Engineer: A loop proline between two cysteines marks this site on Archease from Phaeodactylibacter sp. The binder is a nanobody, numbered sequentially rather than by an antibody scheme.

Target: MYTIEHLSHTADIRLHLRADSREELFQAGFEAMNQIIRPGACQKPCPCVINQSIELNSVDNTTLLIDFLSDVLTLAHEHKAVFCELIFQEMGSNHLRASIGGRPANGFEEDIKAVTYHEADVQQNADGHWETLLIFDI

Starting binder: QLQLVESGGGLVQAGGSLRLSCTASGSTWAMGWFRQGPGKEREFVAVITTEDGPTYYVDSVKGRFTISRDNAKNTLYLQMNSLKSEDTAVYYCAAWRDPPNFFVQYWGKGTRVTVSS

Folding the sequences together gives this model.
Amino acid sequence: MYTIEHLSHTADIRLHLRADSREELFQAGFEAMNQIIRPGACQKPCPCVINQSIELNSVDNTTLLIDFLSDVLTLAHEHKAVFCELIFQEMGSNHLRASIGGRPANGFEEDIKAVTYHEADVQQNADGHWETLLIFDI
Amino acid sequence: QLQLVESGGGLVQAGGSLRLSCTASGSTWAMGWFRQGPGKEREFVAVITTEDGPTYYVDSVKGRFTISRDNAKNTLYLQMNSLKSEDTAVYYCAAWRDPPNFFVQYWGKGTRVTVSS
Repeated sequence: MYTIEHLSHTADIRLHLRADSREELFQAGFEAMNQIIRPGACQKPCPCVINQSIELNSVDNTTLLIDFLSDVLTLAHEHKAVFCELIFQEMGSNHLRASIGGRPANGFEEDIKAVTYHEADVQQNADGHWETLLIFDI
Repeated sequence: QLQLVESGGGLVQAGGSLRLSCTASGSTWAMGWFRQGPGKEREFVAVITTEDGPTYYVDSVKGRFTISRDNAKNTLYLQMNSLKSEDTAVYYCAAWRDPPNFFVQYWGKGTRVTVSS
């Protein structure tokens, strides 16, 4: 289970993510980004006709999350696609392998320019939940 | 196992038209067309979920190709108009039986389309 909380209306998009696990935190970030790009596009099952693999090495969980979401954003622009499906084959604190699947999109609702490192800090709290702020430049 | 049989490929002049068909041995949730041109990887062309349901096309075929299906006959169609030499490829029928979420579950053997200039 996870939650996504929109914090402000500014020239960027600011989110607070909370999840029961680190993998679910990454799922929350992925879902939040695709909802911003094409609201509602992923609410119905869709055949995944555009499929991509992502393999990353990073220094920590925060960098791994931001780099992962940045790669998804790049692939979405390159393929003119919205990615609705995410499966991890491997997930550590410094490494992930994932598959994403989606479909063609005729433009994006919001044109996210970047997934920023600003204020991102992936932490596991005393209750065992995972949290971070996440900021998209628009 | 679901079987997919394509037909309708052939040689056609640039600017011409061709209609591909694919008959499935049973019902499907979604069906689509992919193609593989000489020296290229297989690429998505078009997909349809229901007879009236949403369709999606790769940009290079929008306005020229029309995907449709007849569920009573378990048959998928691709009407290809204004054909270009770039459309030369083996065209593959693809199917998703039930929504498992990522990959094509079934492929046909393909039908060759050659567009001459």

Analyst: That is target Pro47, which binder Trp29, Ala30, Val47, Thr49 and Trp96 all touch at the start. Every structure and binding effect here comes from calculation, not experiment. Each mutant is built on and compared with the best design so far, the template.

Engineer: Binder Trp29 rests on target Pro45, Cys46 and Pro47, and binder Phe102 on target Glu85. Is p.Trp29Asn with p.Phe102Pro an upgrade?

Analyst: No, it's a predicted downgrade. No reliable bound arrangement emerges, and neither change can be blamed alone.

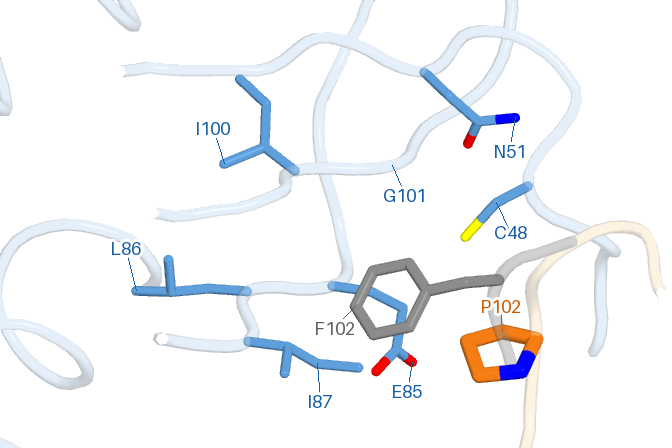
The p.Phe102Pro change, old side chain gray and new orange, with target residues including Cys48, Glu85 and Ile87 in blue. Dashes in these pictures mark polar contacts in a single prediction; the text goes by what most predictions agree on, which may be fewer bonds.

Engineer: At those same positions, does p.Trp29Tyr with p.Phe102Pro impair binding?

Analyst: No, predicted binding is left intact, and the template stays. Binder Tyr29 touches only target Pro45, while binder Pro102 meets target Cys48 and Glu85, with a backbone hydrogen bond to the cysteine. Alongside Pro102, tyrosine therefore does better than asparagine.

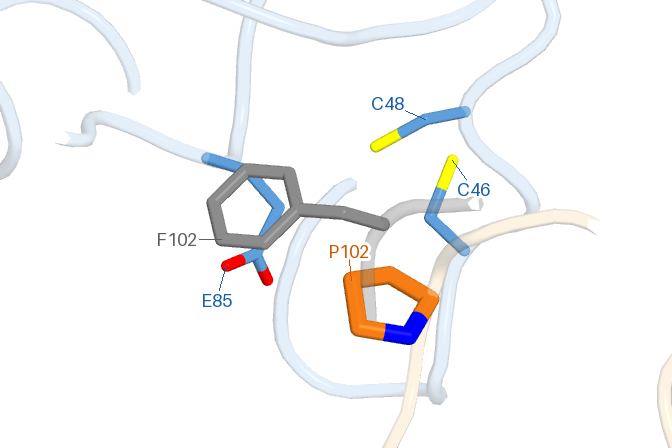
The p.Phe102Pro change by target Cys46, Cys48 and Glu85, with the old binder overlaid on the new pose.

Engineer: Binder Asp98 has no lasting target contact. How does p.Asp98Tyr fare?

Analyst: It fares better in the predictions and becomes the template. The tyrosine finds no steady partner either, but binder Phe102 gains contact with target Ser99 and a backbone hydrogen bond to target Asn51. The benefit may be indirect.

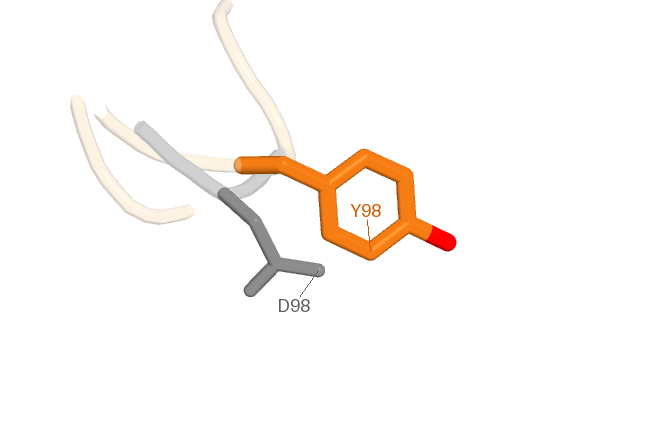
The p.Asp98Tyr change, with no target residue near enough to draw.

Engineer: Binder Trp29 still covers target Pro45 through Pro47. What's p.Trp29Tyr alone likely to do to binding?

Analyst: Likely diminish it greatly, leaving no dependable pose. The earlier Tyr29 mutant has binder Pro102 and Asp98, so tolerance seems to depend on the rest of the binder.

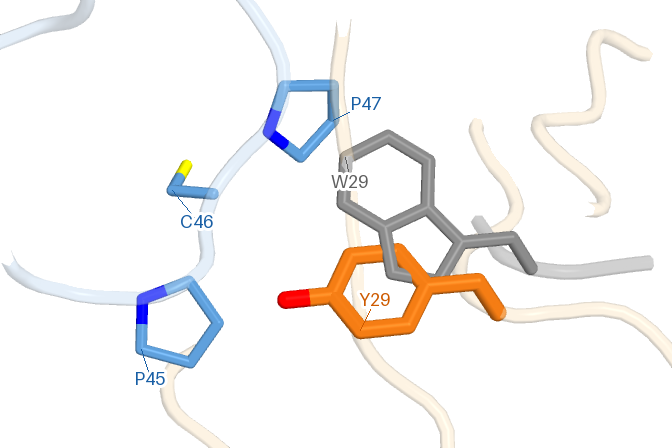
The p.Trp29Tyr change beside target Pro45, Cys46 and Pro47.

Engineer: Binder Trp96 lies against target Pro47 and Val49. So if I introduce p.Trp96Tyr, does binding go down?

Analyst: Yes, predicted binding drops sharply, and the binder can't be placed with confidence. Tyrosine's hydroxyl may be unwelcome on this nonpolar patch.

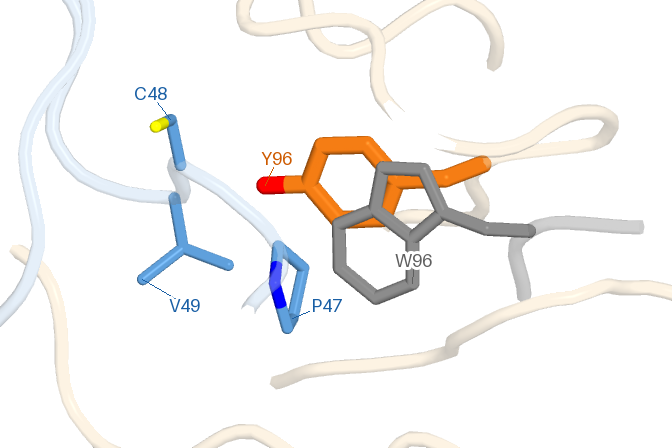
The p.Trp96Tyr change beside target Pro47, Cys48 and Val49.

Engineer: Binder Tyr56 touches target Arg103 and Pro104, hydrogen bonding to the arginine. Is p.Tyr56Phe an upgrade?

Analyst: No, it's a predicted sideways move, so Tyr56 stays. Phenylalanine loses the hydrogen bond but leans on target Cys46 and Arg103, suggesting the hydroxyl is dispensable here.

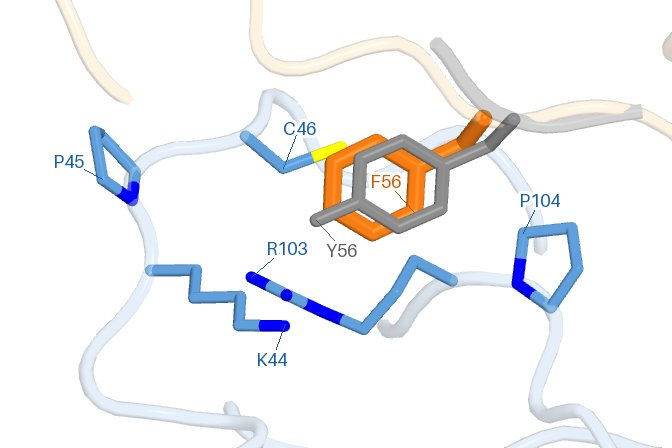
The p.Tyr56Phe change near target Cys46, Arg103 and Pro104.

Engineer: Binder Phe103 has no consistent partner on the target. Does p.Phe103Trp impair binding?

Analyst: No, it improves predicted binding and is carried forward. The larger ring reaches Ile87 on a target strand. That hydrophobic contact probably outweighs losing the hydrogen bond from binder Tyr56 to target Arg103.

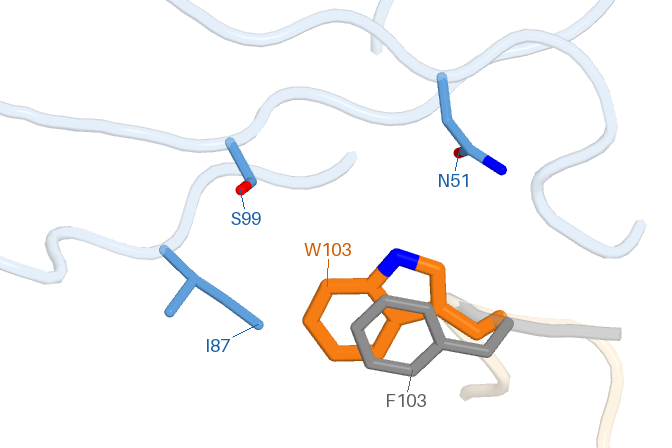
The p.Phe103Trp change near target Asn51, Ile87 and Ser99.

Engineer: Binder Phe102 now touches target Cys48, Glu85, Ile87 and Ser99 through Gly101. Briefly, how does p.Phe102Asn fare against the template?

Analyst: About equally, as modelled, and it isn't kept. Asparagine touches target Cys46 and Glu85, hydrogen bonds to that glutamate, and pairs backbones with target Cys48. Binder Trp103 also picks up target Cys48 and Asn51. These gains plausibly just offset the lost ring.

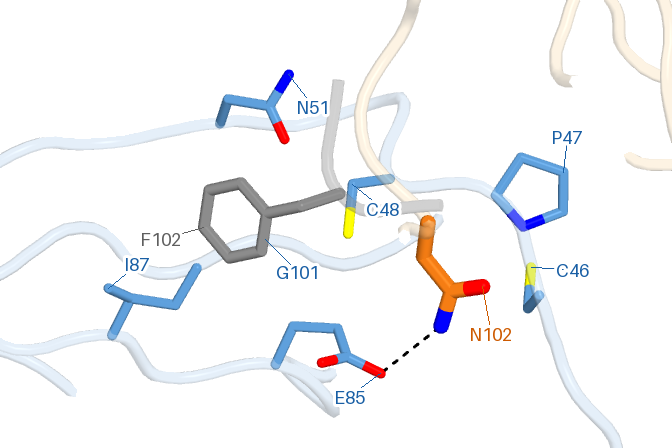
The p.Phe102Asn change near target Cys46, Cys48, Glu85 and Ile87.

Engineer: Binder Pro54 only grazes target Pro45, and binder Trp96 sits on target Pro47 and Val49. What are p.Pro54Glu and p.Trp96Ile together likely to do to binding?

Analyst: Likely enhance it, and both enter the template. Binder Glu54 forms a salt bridge with target Lys44, while binder Ile96 retains target Pro47. The binder repositions: its Tyr56 moves from target Cys46 to Pro47, and its Phe102 trades packing against target Cys48 for a backbone hydrogen bond there. Charge pairing, the smaller side chain or both could be responsible.

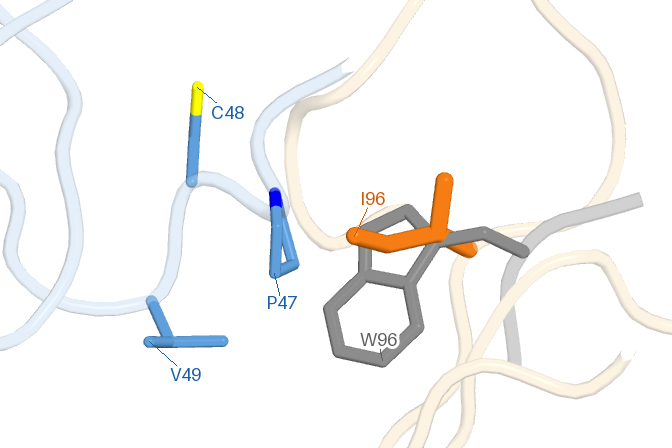
The p.Trp96Ile change beside target Pro47, Cys48 and Val49.

Engineer: Binder Trp103 now spreads across target Cys48, Asn51, Glu85, Ile87 and Ser99 through Gly101. If I introduce p.Trp103Leu, does binding go down?

Analyst: Yes, computed binding drops steeply. Leucine reaches only target Cys48 and Glu85, and binder Asp59 loses its salt bridge to target Lys80. Although binder Asn101 picks up target Ile87, leucine seems too small to cover these strands.

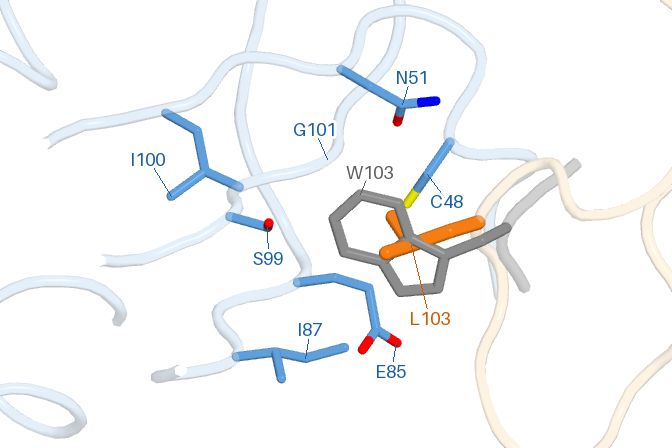
The p.Trp103Leu change near target Cys48, Asn51, Glu85 and Ile87.

Engineer: Binder Tyr56 touches target Pro47, Arg103 and Pro104, its hydrogen bond to the arginine restored, and binder Trp103 covers those strands. Is p.Tyr56Pro with p.Trp103Gln an upgrade?

Analyst: No, it's a large predicted downgrade. Binder Pro56 keeps only target Pro104, and binder Gln103 just hydrogen bonds to target Asn51. Binder Glu54 switches from target Lys44 to target Arg38 and Arg103. Lost aromatic packing is a likely cause, though each change's share is unknown.

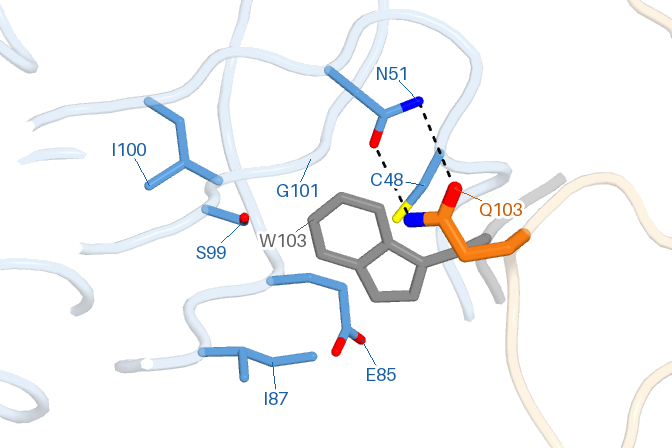
The p.Trp103Gln change near target Asn51, Ile87 and Ser99.

Engineer: Binder Ile96 rests on target Pro47. Does p.Ile96Asn impair binding?

Analyst: Yes, predicted binding is severely impaired, with no trustworthy pose. Together with the tyrosine result, this suggests that a hydroxyl or amide sheds water here without finding a replacement partner.

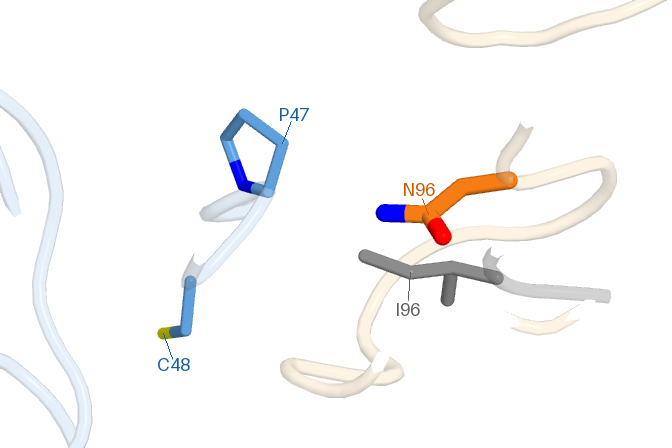
The p.Ile96Asn change beside target Pro47 and Cys48.

Engineer: Binder Trp29 still lies along target Pro45 through Pro47. How does p.Trp29Ile fare?

Analyst: It's predicted to fare about equally, and Trp29 stays. Isoleucine makes no persistent contact, while binder Thr49 gains target Pro47. This template may depend less on the tryptophan, but the contacts don't explain the contrast with p.Trp29Tyr alone.

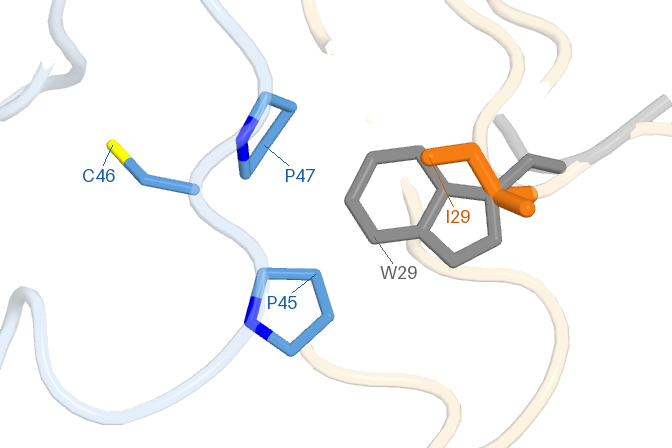
The p.Trp29Ile change beside target Pro45, Cys46 and Pro47.

Engineer: Binder Phe102 now touches target Pro45 and pairs backbones with target Cys48. What's p.Phe102Asn likely to do to binding on this template?

Analyst: Likely enhance it, and it's adopted. Asparagine keeps that pairing and adds hydrogen bonds to target Glu85 and the target Cys46 backbone. Binder Val104 gains a backbone bond with target Cys48 and contact with target Val49, and binder Asp52 pairs with target Lys44. The same change is neutral where phenylalanine packs broadly, so here it probably has less to give up.

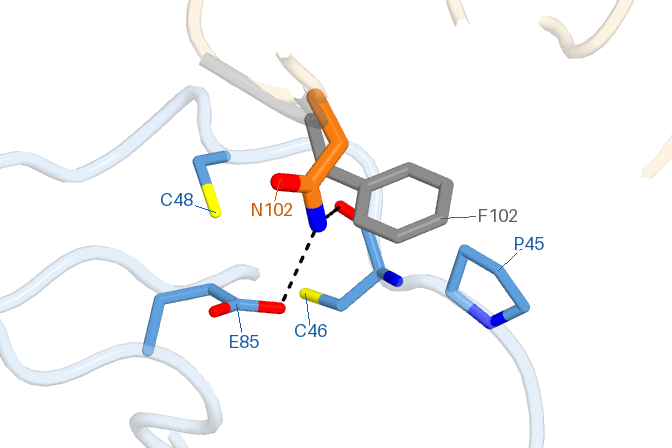
The p.Phe102Asn change near target Pro45, Cys46, Cys48 and Glu85.

Engineer: Binder Asp52 has that salt bridge to target Lys44. So if I introduce p.Asp52Val, does binding go down?

Analyst: No, it's expected to hold steady, and the template is unchanged. Valine has no stable target contact. The bridge may be redundant, since binder Glu54 engages the same lysine.

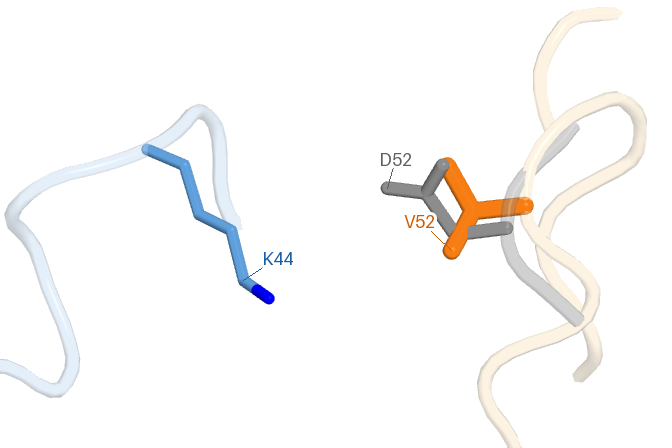
The p.Asp52Val change beside target Lys44.

Engineer: Binder Trp29 covers target Pro45 through Pro47, and binder Asn102 hydrogen bonds to target Cys46, Cys48 and Glu85. Is p.Trp29Asn with p.Asn102Pro an upgrade?

Analyst: No, it's a major predicted downgrade. Binder Asn29 has no steady hold on the loop. Binder Pro102 touches target Cys48 and Glu85 but hydrogen bonds only to the cysteine, and binder Val104 loses its own backbone bond there. Reduced packing and a thinner polar network may both contribute.

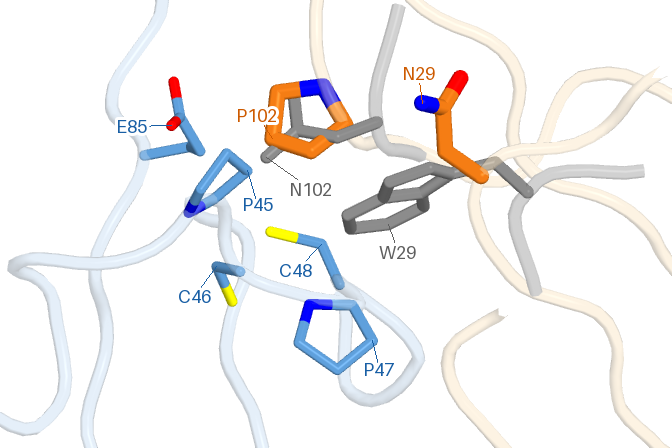
The p.Asn102Pro and p.Trp29Asn changes near target Pro45 through Cys48 and Glu85.

Engineer: Which design comes out best overall?

Analyst: The one carrying p.Pro54Glu, p.Trp96Ile, p.Asp98Tyr, p.Phe102Asn and p.Phe103Trp. It's predicted to bind far better than the start, with a confidently modelled interface in which binder Tyr98 now touches target Pro45.

Its sequence: QLQLVESGGGLVQAGGSLRLSCTASGSTWAMGWFRQGPGKEREFVAVITTEDGETYYVDSVKGRFTISRDNAKNTLYLQMNSLKSEDTAVYYCAAIRYPPNNWVQYWGKGTRVTVSS

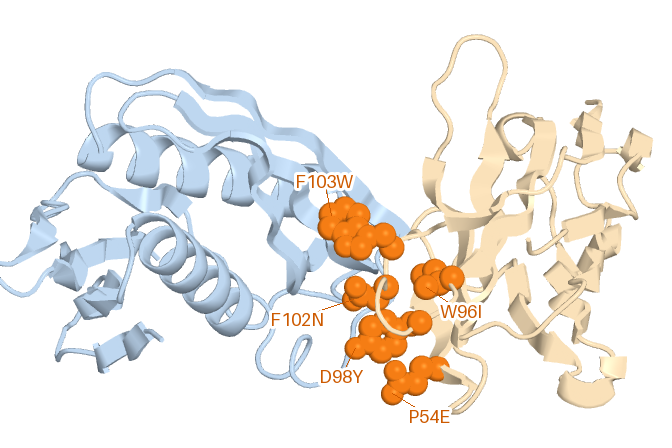
The whole final complex, target pale blue and binder pale orange, with side chains that differ from the start as orange spheres.

Engineer: What does this target want from a binder?

Analyst: The predictions favor tryptophan at binder position 103, spread over the target strands around Ile87, and a hydrophobic residue such as isoleucine at binder 96 against target Pro47. Binder Phe34, Phe44 and Val47 cover target Val49. In the final pose, asparagine is favored at binder 102, bonding to target Cys46 and Glu85, while the binder backbone pairs with target Cys48.

They also favor tyrosine over aspartate at binder 98, and accept either tyrosine or phenylalanine at binder 56. Glutamate at binder 54 suits target Lys44, though its benefit is never separated from that of binder Ile96, and the acid at binder 52 looks optional. Tryptophan is the safest choice at binder 29, with isoleucine tolerated on a later template.

On the binder, the predictions argue against tyrosine or asparagine at 96, leucine at 103, tyrosine alone at 29, and the pairings of Asn29 with Pro102 and Pro56 with Gln103.